Designing a nanobody against a NIPSNAP family protein

The target, a NIPSNAP family protein from Oricola: MLYEMRVYEHVEGCADKVRQRFIEEVVPRLPGHGIELLGVFTDADSGMLTYLTRYEDEEARDKAWASFGGDEGWKAAKAASEANGPLIAKQHKTVLKPLVPGLPNS

The starting nanobody: QVQLVESGGGLVQPGGSLRLSCAASGFPFSMLIMNWYRQVPGQGLEWVTSILLNNITFYADSVKGRFTVSRDNPKSTVSLQMNSLKPEDTGVYYCMAIEVSRTAPKHWGQGTQVTVSS

Here is the predicted structure of the unmutated complex.
């Protein structure tokens, strides 16, 4: 199993918009693209959106995000939300391997 | 079709509390992402809070620490506890549901009025 942590560095003043778009447009579509969402957080200091996903391997992760990137509904939502400029300045992606087997889901 | 009915709005003095409720039907409630929005007079529609399928909650910065969202899957309801209410919280509060599905359809309630004034 391969885990990935992503952190979205929001554009100044866009933190609520980044969170709102993720909840409304990303989260509901993730299962249909084979992306298993394990948890979603905001960084307690920076407010940056942070989330954890799981995949069988690196190839499965790459295929899943390519599928998501081609989603016409997502592309339309992204374009609409970014009509006045991007909401996210930078993405940080960290691939993780479990140290302890069988991460808890509760 | 998903149907949403809000209740619990009313008139309250500054510093007071209200509890809003939204009853959902027409789709498995455990597969709905539930949201609260508000229409503040003279402003656009503002996102207030969301509660995900696993009870993870998110709040707009303007309400954080004062508002608490919760869901009751057996009763197919989402609730919004609003404490320490301010005049700027006045508005029509809408429940909104998103189906977890390929197209992520959104469904809106009719809204309930919240008025905070002395």
């Amino acid at each position: 199993m391969l885990y990935e942590m992503r952190v979205y560095e929001h554009v100044e003043g866009c933190a609520d918009k980044v969170r709102q778009r993720f909840i409304e447009e990303v989260v509901p579509r993730l299962p249909g693209h084979g992306i298993e969402l394990l948890g979603v957080f905001t960084d307690a200091d920076s407010g940056m959106l942070t989330y954890l996903t799981r995949y069988e391997d690196e190839e499965a992760r790459d295929k899943a995000w390519a599928s998501f990137g081609g989603d016409e509904g997502w592309k339309a939502a992204k374009a609409a939300s970014e009509a006045n400029g991007p909401l996210i300045a930078k993405q940080h992606k960290t691939v993780l391997k479990p140290l302890v087997p069988g991460l808890p889901n509760s | 079709q998903v149907q949403l009915v809000e209740s619990g709005g009313g008139l309250v003095q500054p510093g007071g509390s209200l509890r809003l409720s939204c009853a959902a039907s027409g789709f498995p409630f455990s597969m709905l992402i539930m949201n609260w929005y508000r229409q503040v007079p003279g402003q656009g529609l503002e996102w207030v809070t969301s509660i995900l399928l696993n009870n993870i909650t998110f709040y707009a910065d303007s309400v954080k620490g004062r508002f608490t969202v919760s869901r009751d899957n057996p009763k197919s309801t989402v609730s919004l506890q609003m404490n320490s209410l301010k005049p700027e919280d006045t508005g029509v509060y809408y429940c909104m549901a998103i189906e977890v599905s390929r197209t992520a359809p959104k469904h809106w309630g009719q809204g309930t009025q919240v008025t905070v004034s002395s």

The site combines a helical stretch of the target with neighbouring strands. The helical part offers nonpolar I23, V27, P28 and P31 among polar and charged D16, R19, Q20, E24, E25 and R29; the strands contribute L37 through T42, and L49. The nanobody meets it with its framework and its three loops, CDR1, CDR2 and CDR3.

Every structure and binding effect described here is computed, not measured. Numbering runs sequentially along each chain, not by an antibody scheme. Below, target residues are marked as such, and all others are the binder's. Each candidate is made from, and compared with, the incumbent, the best design so far.

1. What is the consequence of S50→W/F58→W for target engagement? Prediction: probably weaker engagement. In CDR2, S50 and F58 both rest against target I23, and F58 also covers target V40, F41 and T42. The candidate cannot be placed reliably on the target, so its contacts are unknown. Two tryptophans may simply overcrowd one patch.

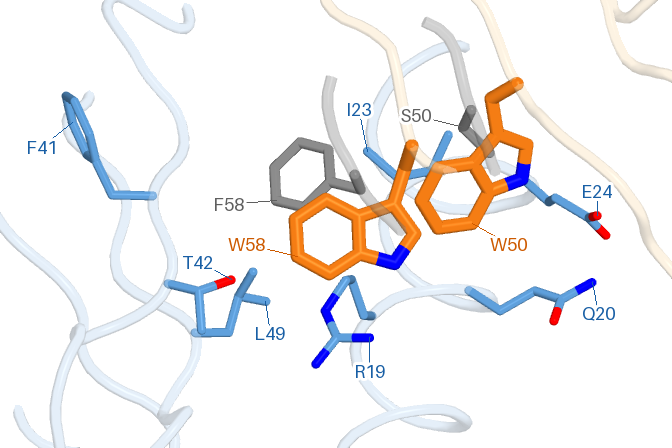
S50→W/F58→W near target I23, F41 and T42, with old side chains gray, new ones orange and target residues blue. Only one of the repeated predictions is pictured each time, with dashes for its possible hydrogen bonds; some don't hold up in repeat predictions, and the text doesn't count them.

2. Does L52→P/S101→D/T103→I bring stronger binding than the incumbent's? Prediction: no, binding weakens greatly. L52 in CDR2 touches target I23, while S101 and T103 in CDR3 only graze the area around target R29. No dependable complex emerges. Proline might distort CDR2, but its effect cannot be separated from the other replacements.

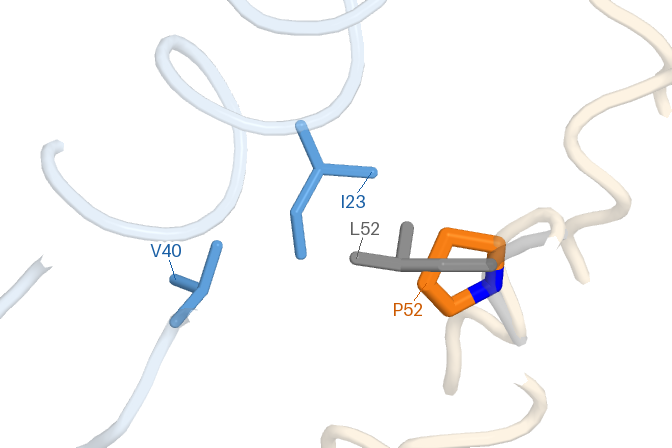
L52→P beside target I23 and V40, with the candidate laid onto the earlier design's pose.

3. Is binding lost with N35→F? Prediction: yes, binding declines. N35 in CDR1 just reaches target I23, and the candidate's position is uncertain. A phenyl ring could suit that nonpolar neighbour chemically, so the likelier trouble is lack of room. The starting design remains the incumbent.

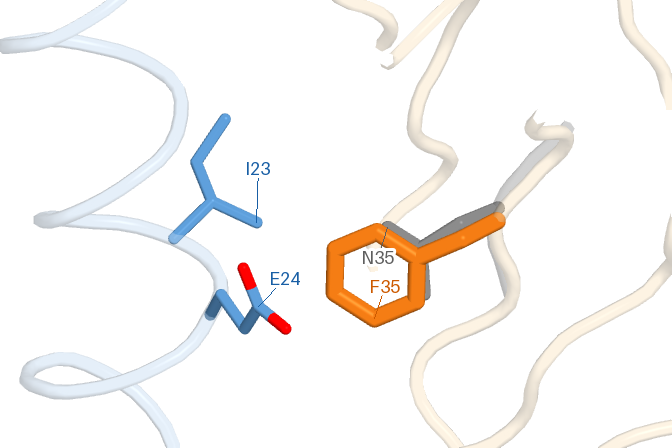
N35→F beside target I23 and E24.

4. How does I56→F/F58→L/P105→K affect engagement? Prediction: probably stronger engagement. In CDR2, I56 merely brushed target V40, whereas F56 lies across target G39, V40 and F41. L58 keeps target I23 and V40 but gives up target F41 and T42. Position 105 has no lasting contact either way. Elsewhere, the T103 backbone gains a hydrogen bond to target R29, while Y37 loses its bond to target Q20 and W47 its packing against target D16 and Q20. The strand may be better covered by a ring at 56, since glycine leaves its backbone accessible. All three replacements carry forward.

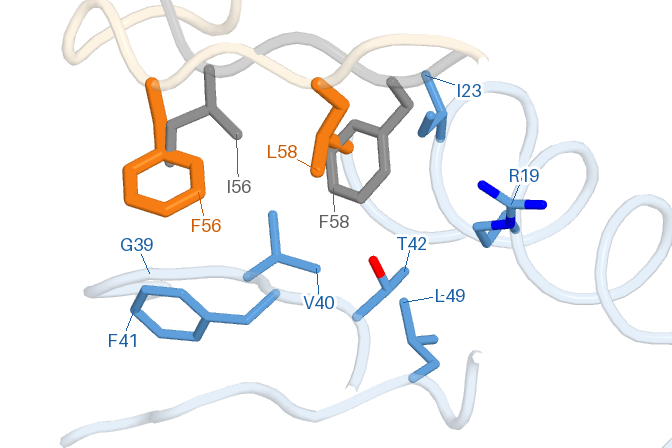
I56→F/F58→L near target I23, G39, V40 and F41.

5. Does I33→V/S101→W/R102→W improve on the incumbent's binding? Prediction: no, binding weakens sharply. I33 in CDR1 sits against target V27 and P28. S101 shares a backbone hydrogen bond with target P28, and R102 bonds to target R29 and G32. The new arrangement is unresolved; valine may thin the packing, and paired tryptophans may displace this close-fitting loop.

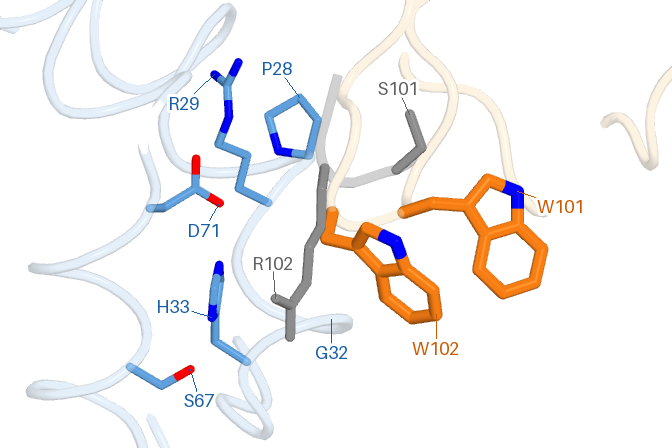
S101→W/R102→W near target P28, R29 and G32.

6. Is binding lost with S50→K/S101→P? Prediction: yes, it declines steeply. No trustworthy placement is found, but chemistry suggests two causes. Lysine puts a long, charged chain where serine skimmed nonpolar target I23. Proline lacks an amide hydrogen and restricts the backbone, which could upset the bond from position 101 to target P28.

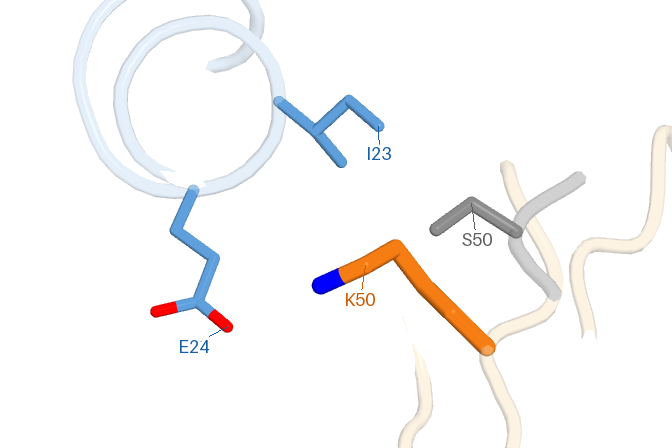
S50→K beside target I23 and E24.

7. What does R102→H/A104→Y/K106→R do to engagement? Prediction: probably much weaker engagement. In the incumbent's CDR3, R102 bonds to target R29 and G32, A104 nestles against target P28 and R29, and K106 forms salt bridges with target E24 and E25. The candidate has no settled position. Tyrosine may be too large for alanine's space, and arginine keeps lysine's charge but changes its geometry.

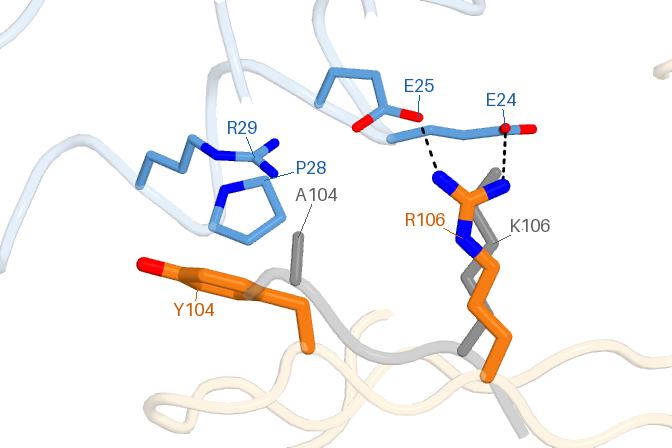
A104→Y/K106→R near target E24, E25, P28 and R29.

8. Does S101→W/A104→Y/K106→R bring stronger binding? Prediction: no, binding weakens greatly. R102 now stays, while S101, the backbone partner of target P28, is enlarged. Again the complex is too uncertain to read. Sharing A104→Y/K106→R with the previous candidate casts suspicion on that pair, although neither replacement is tested alone.

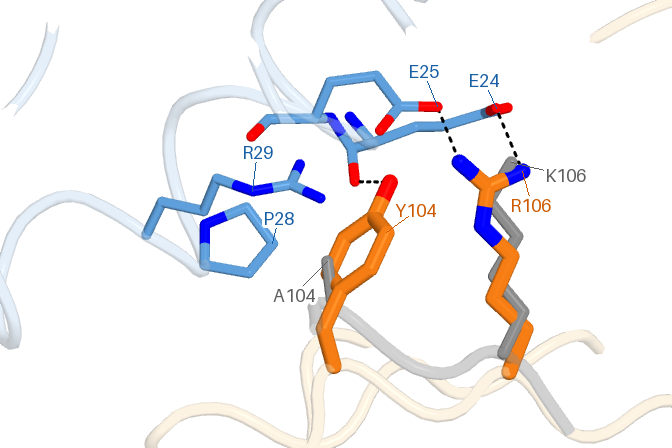
A104→Y/K106→R facing target E24, E25, P28 and R29.

9. Is binding lost with E99→Y/A104→S? Prediction: yes, it falls a long way. E99 only skirts target P28, whereas the methyl group of A104 presses against it. There is no reliable view of the new contacts. A hydroxyl at 104 may suit that nonpolar ring poorly, or tyrosine may reshape CDR3. Candidate 4 remains the incumbent.

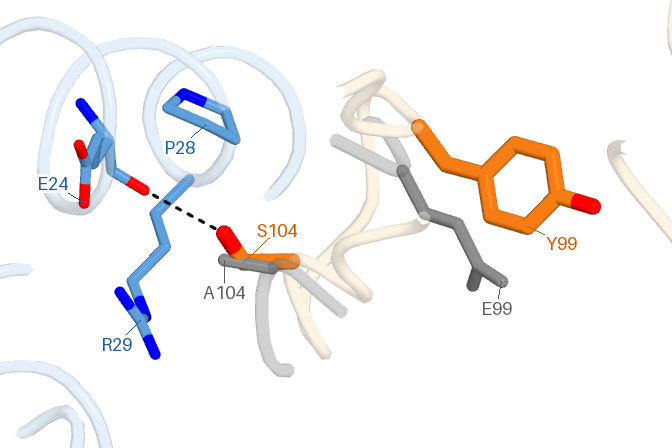
E99→Y/A104→S near target E24, P28 and R29.

10. What follows for engagement from L52→V/S101→G/R102→P? Prediction: probably stronger engagement. L52 lay against target V27 in the incumbent; V52 meets target I23. G101 and P102 retain the backbone hydrogen bonds to target P28 and R29, although the bond to target G32 goes, as does that from T103 to target R29. Y37 regains target Q20, and W47 regains target D16 and Q20. Glycine followed by proline plausibly favors a turn that presents the backbone well. All three replacements are kept.

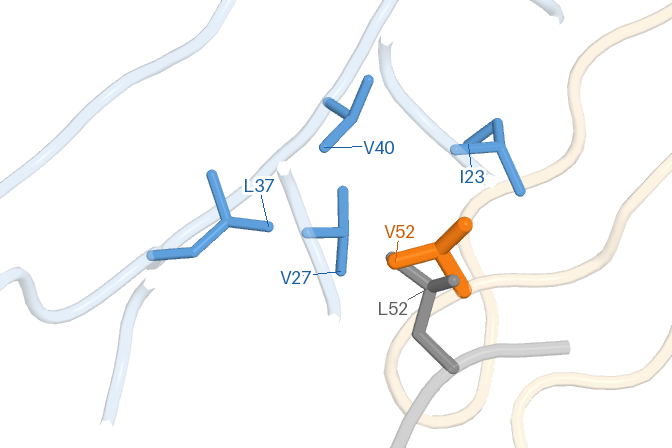
L52→V among target I23, V27, L37 and V40.

11. Does M31→K/M96→R bind more strongly than the incumbent? Prediction: yes, stronger binding results. M96, at the base of CDR3, leaned on target E24; R96 keeps that contact and adds a salt bridge. K106 gives up its own bridge to that glutamate and lies near the like charge of target R29, while F56 extends to target L38. Position 31 makes no stable contact before or after, so the new charge pair is the likelier cause. Both replacements enter the incumbent.

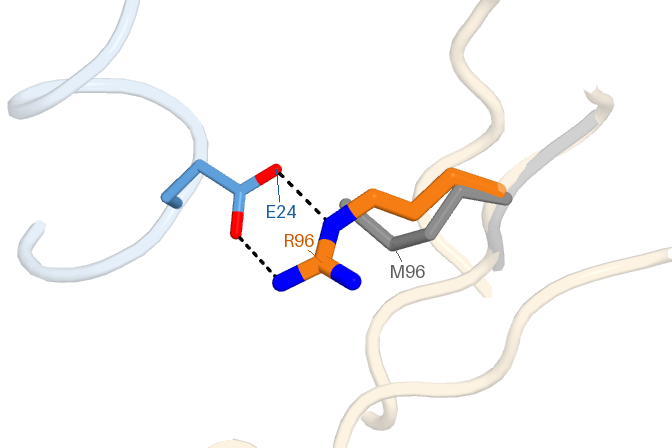
M96→R beside target E24.

12. Is binding lost with V52→L/F56→I/R96→M? Prediction: yes, it declines sharply. These replacements restore starting residues. Position 52 shifts from target I23 to V27, I56 cannot hold target L38 and F41, and M96 has no charge for target E24, though K106 resumes that bridge. L53 also leaves target L37 and L38. Poorer strand coverage and the missing arginine could both matter.

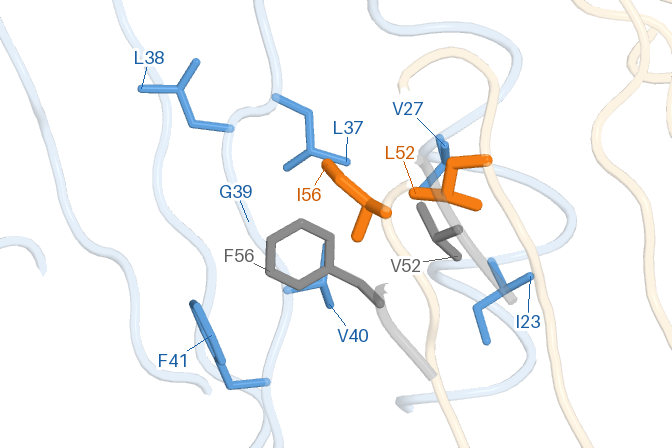
V52→L/F56→I near target I23, V27 and L37 through F41.

13. What is the consequence of N35→F in the present incumbent? Prediction: probably much weaker engagement. This time the ring is seen against target I23 and E24, making more contact than asparagine did. Yet W47 parts from target D16, S50 from target I23, and L53 from target L38. The ring seems to act as a wedge, gaining contact at the expense of the surrounding interface.

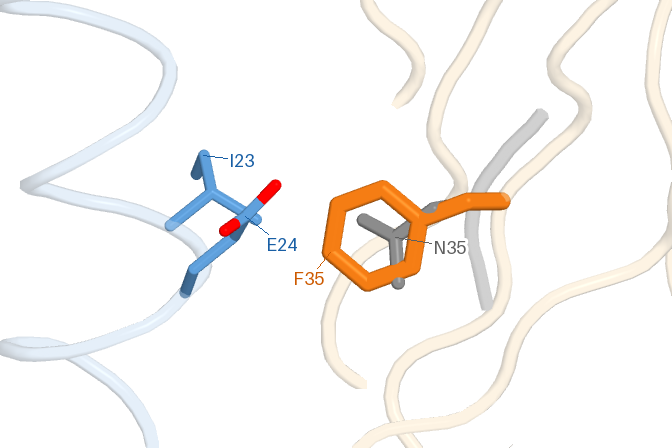
N35→F next to target I23 and E24.

14. Does F56→Y/Y59→D strengthen binding? Prediction: no, binding weakens. Y56 still covers target G39, V40 and F41 but misses target L38. D59 preserves the backbone hydrogen bond to target R19, while L58 slips away from that arginine. The added hydroxyl may suit the nonpolar strand less well, or losing the ring at 59 may unsettle CDR2. Candidate 11 stays the incumbent.

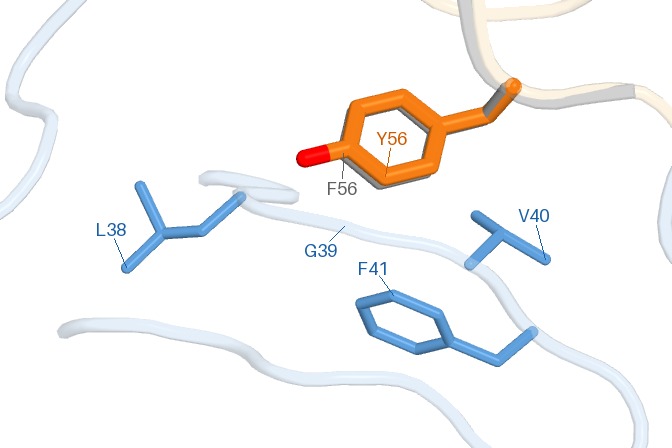
F56→Y over target L38, G39, V40 and F41.

15. Is binding lost with N35→G? Prediction: no, it is gained. Glycine abandons the faint contact with target I23. L58 trades target R19 for target L49, and R96 keeps its salt bridge to target E24 with less packing. These contacts do not clearly explain the gain. Together with both phenylalanine results, however, it suggests that less bulk at 35 lets the surfaces settle together. G35 carries forward.

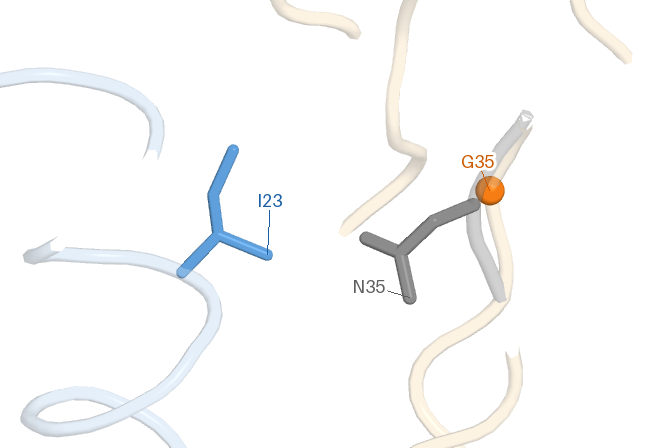
N35→G beside target I23.

16. How does F56→I/L58→F/G101→S affect engagement? Prediction: probably much weaker engagement. I56 only brushes target G39 and V40. F58 retains target I23 and V40 and exchanges target L49 for T42, while S101 keeps the backbone bond to target P28. V52 picks up target I23, but W47 loses target R19 and I23, and L53 loses target L38. A ring at 58 apparently cannot substitute for one at 56, though serine may contribute too.

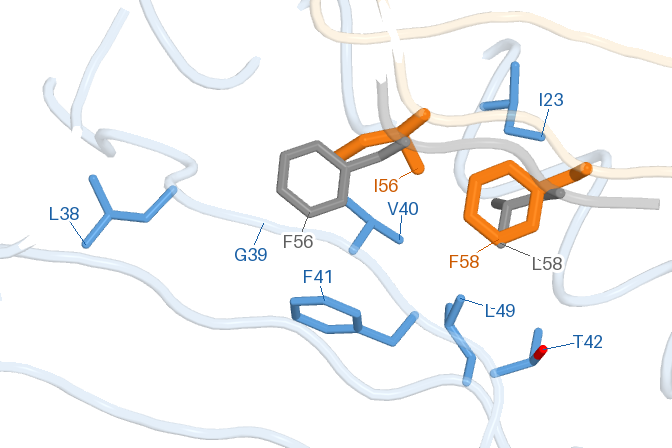
F56→I/L58→F near target I23, L38 through T42, and L49.

The best design overall is candidate 15, predicted to bind far better than the start: QVQLVESGGGLVQPGGSLRLSCAASGFPFSKLIMGWYRQVPGQGLEWVTSIVLNNFTLYADSVKGRFTVSRDNPKSTVSLQMNSLKPEDTGVYYCRAIEVGPTAKKHWGQGTQVTVSS

It carries M31→K/N35→G/L52→V/I56→F/F58→L/M96→R/S101→G/R102→P/P105→K.

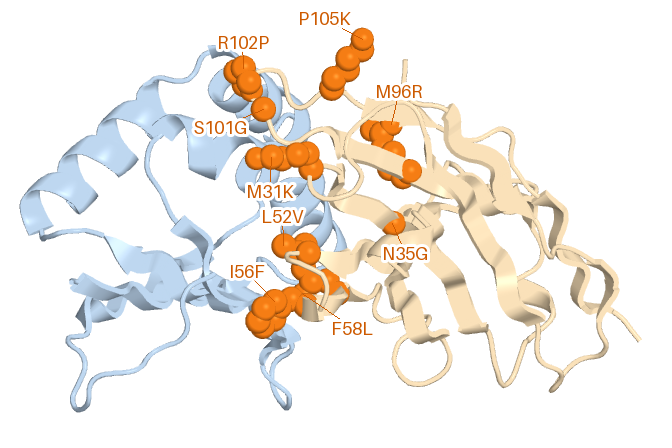
The whole final complex, with the target pale blue, the binder pale orange and side chains that differ from the start as orange spheres.

What, then, does this target want? Along its strands, the predictions favor nonpolar cover from CDR2: phenylalanine at 56 across target L38 through F41, supported by leucines at 53 and 58. On the helical face, they favor I33, I98, V100 and a small A104 around target V27, P28 and P31, with framework W47 packing around target Q20 and Y37 hydrogen bonding to target Q20 and E24. Complementary charges complete the fit: R96 with target E24, K106 with target E25, and D61 with target R19. Positions 101 and 102 bond through their backbone, a role that glycine and proline fill.

The predictions disfavor bulk at 35, the only position tested alone, where glycine does best. Less certainly, because those replacements come in groups, they also disfavor large residues at 50, 101 and 104, serine at 104, proline at 52 or 101, and exchanging the phenylalanine at 56 for isoleucine or tyrosine.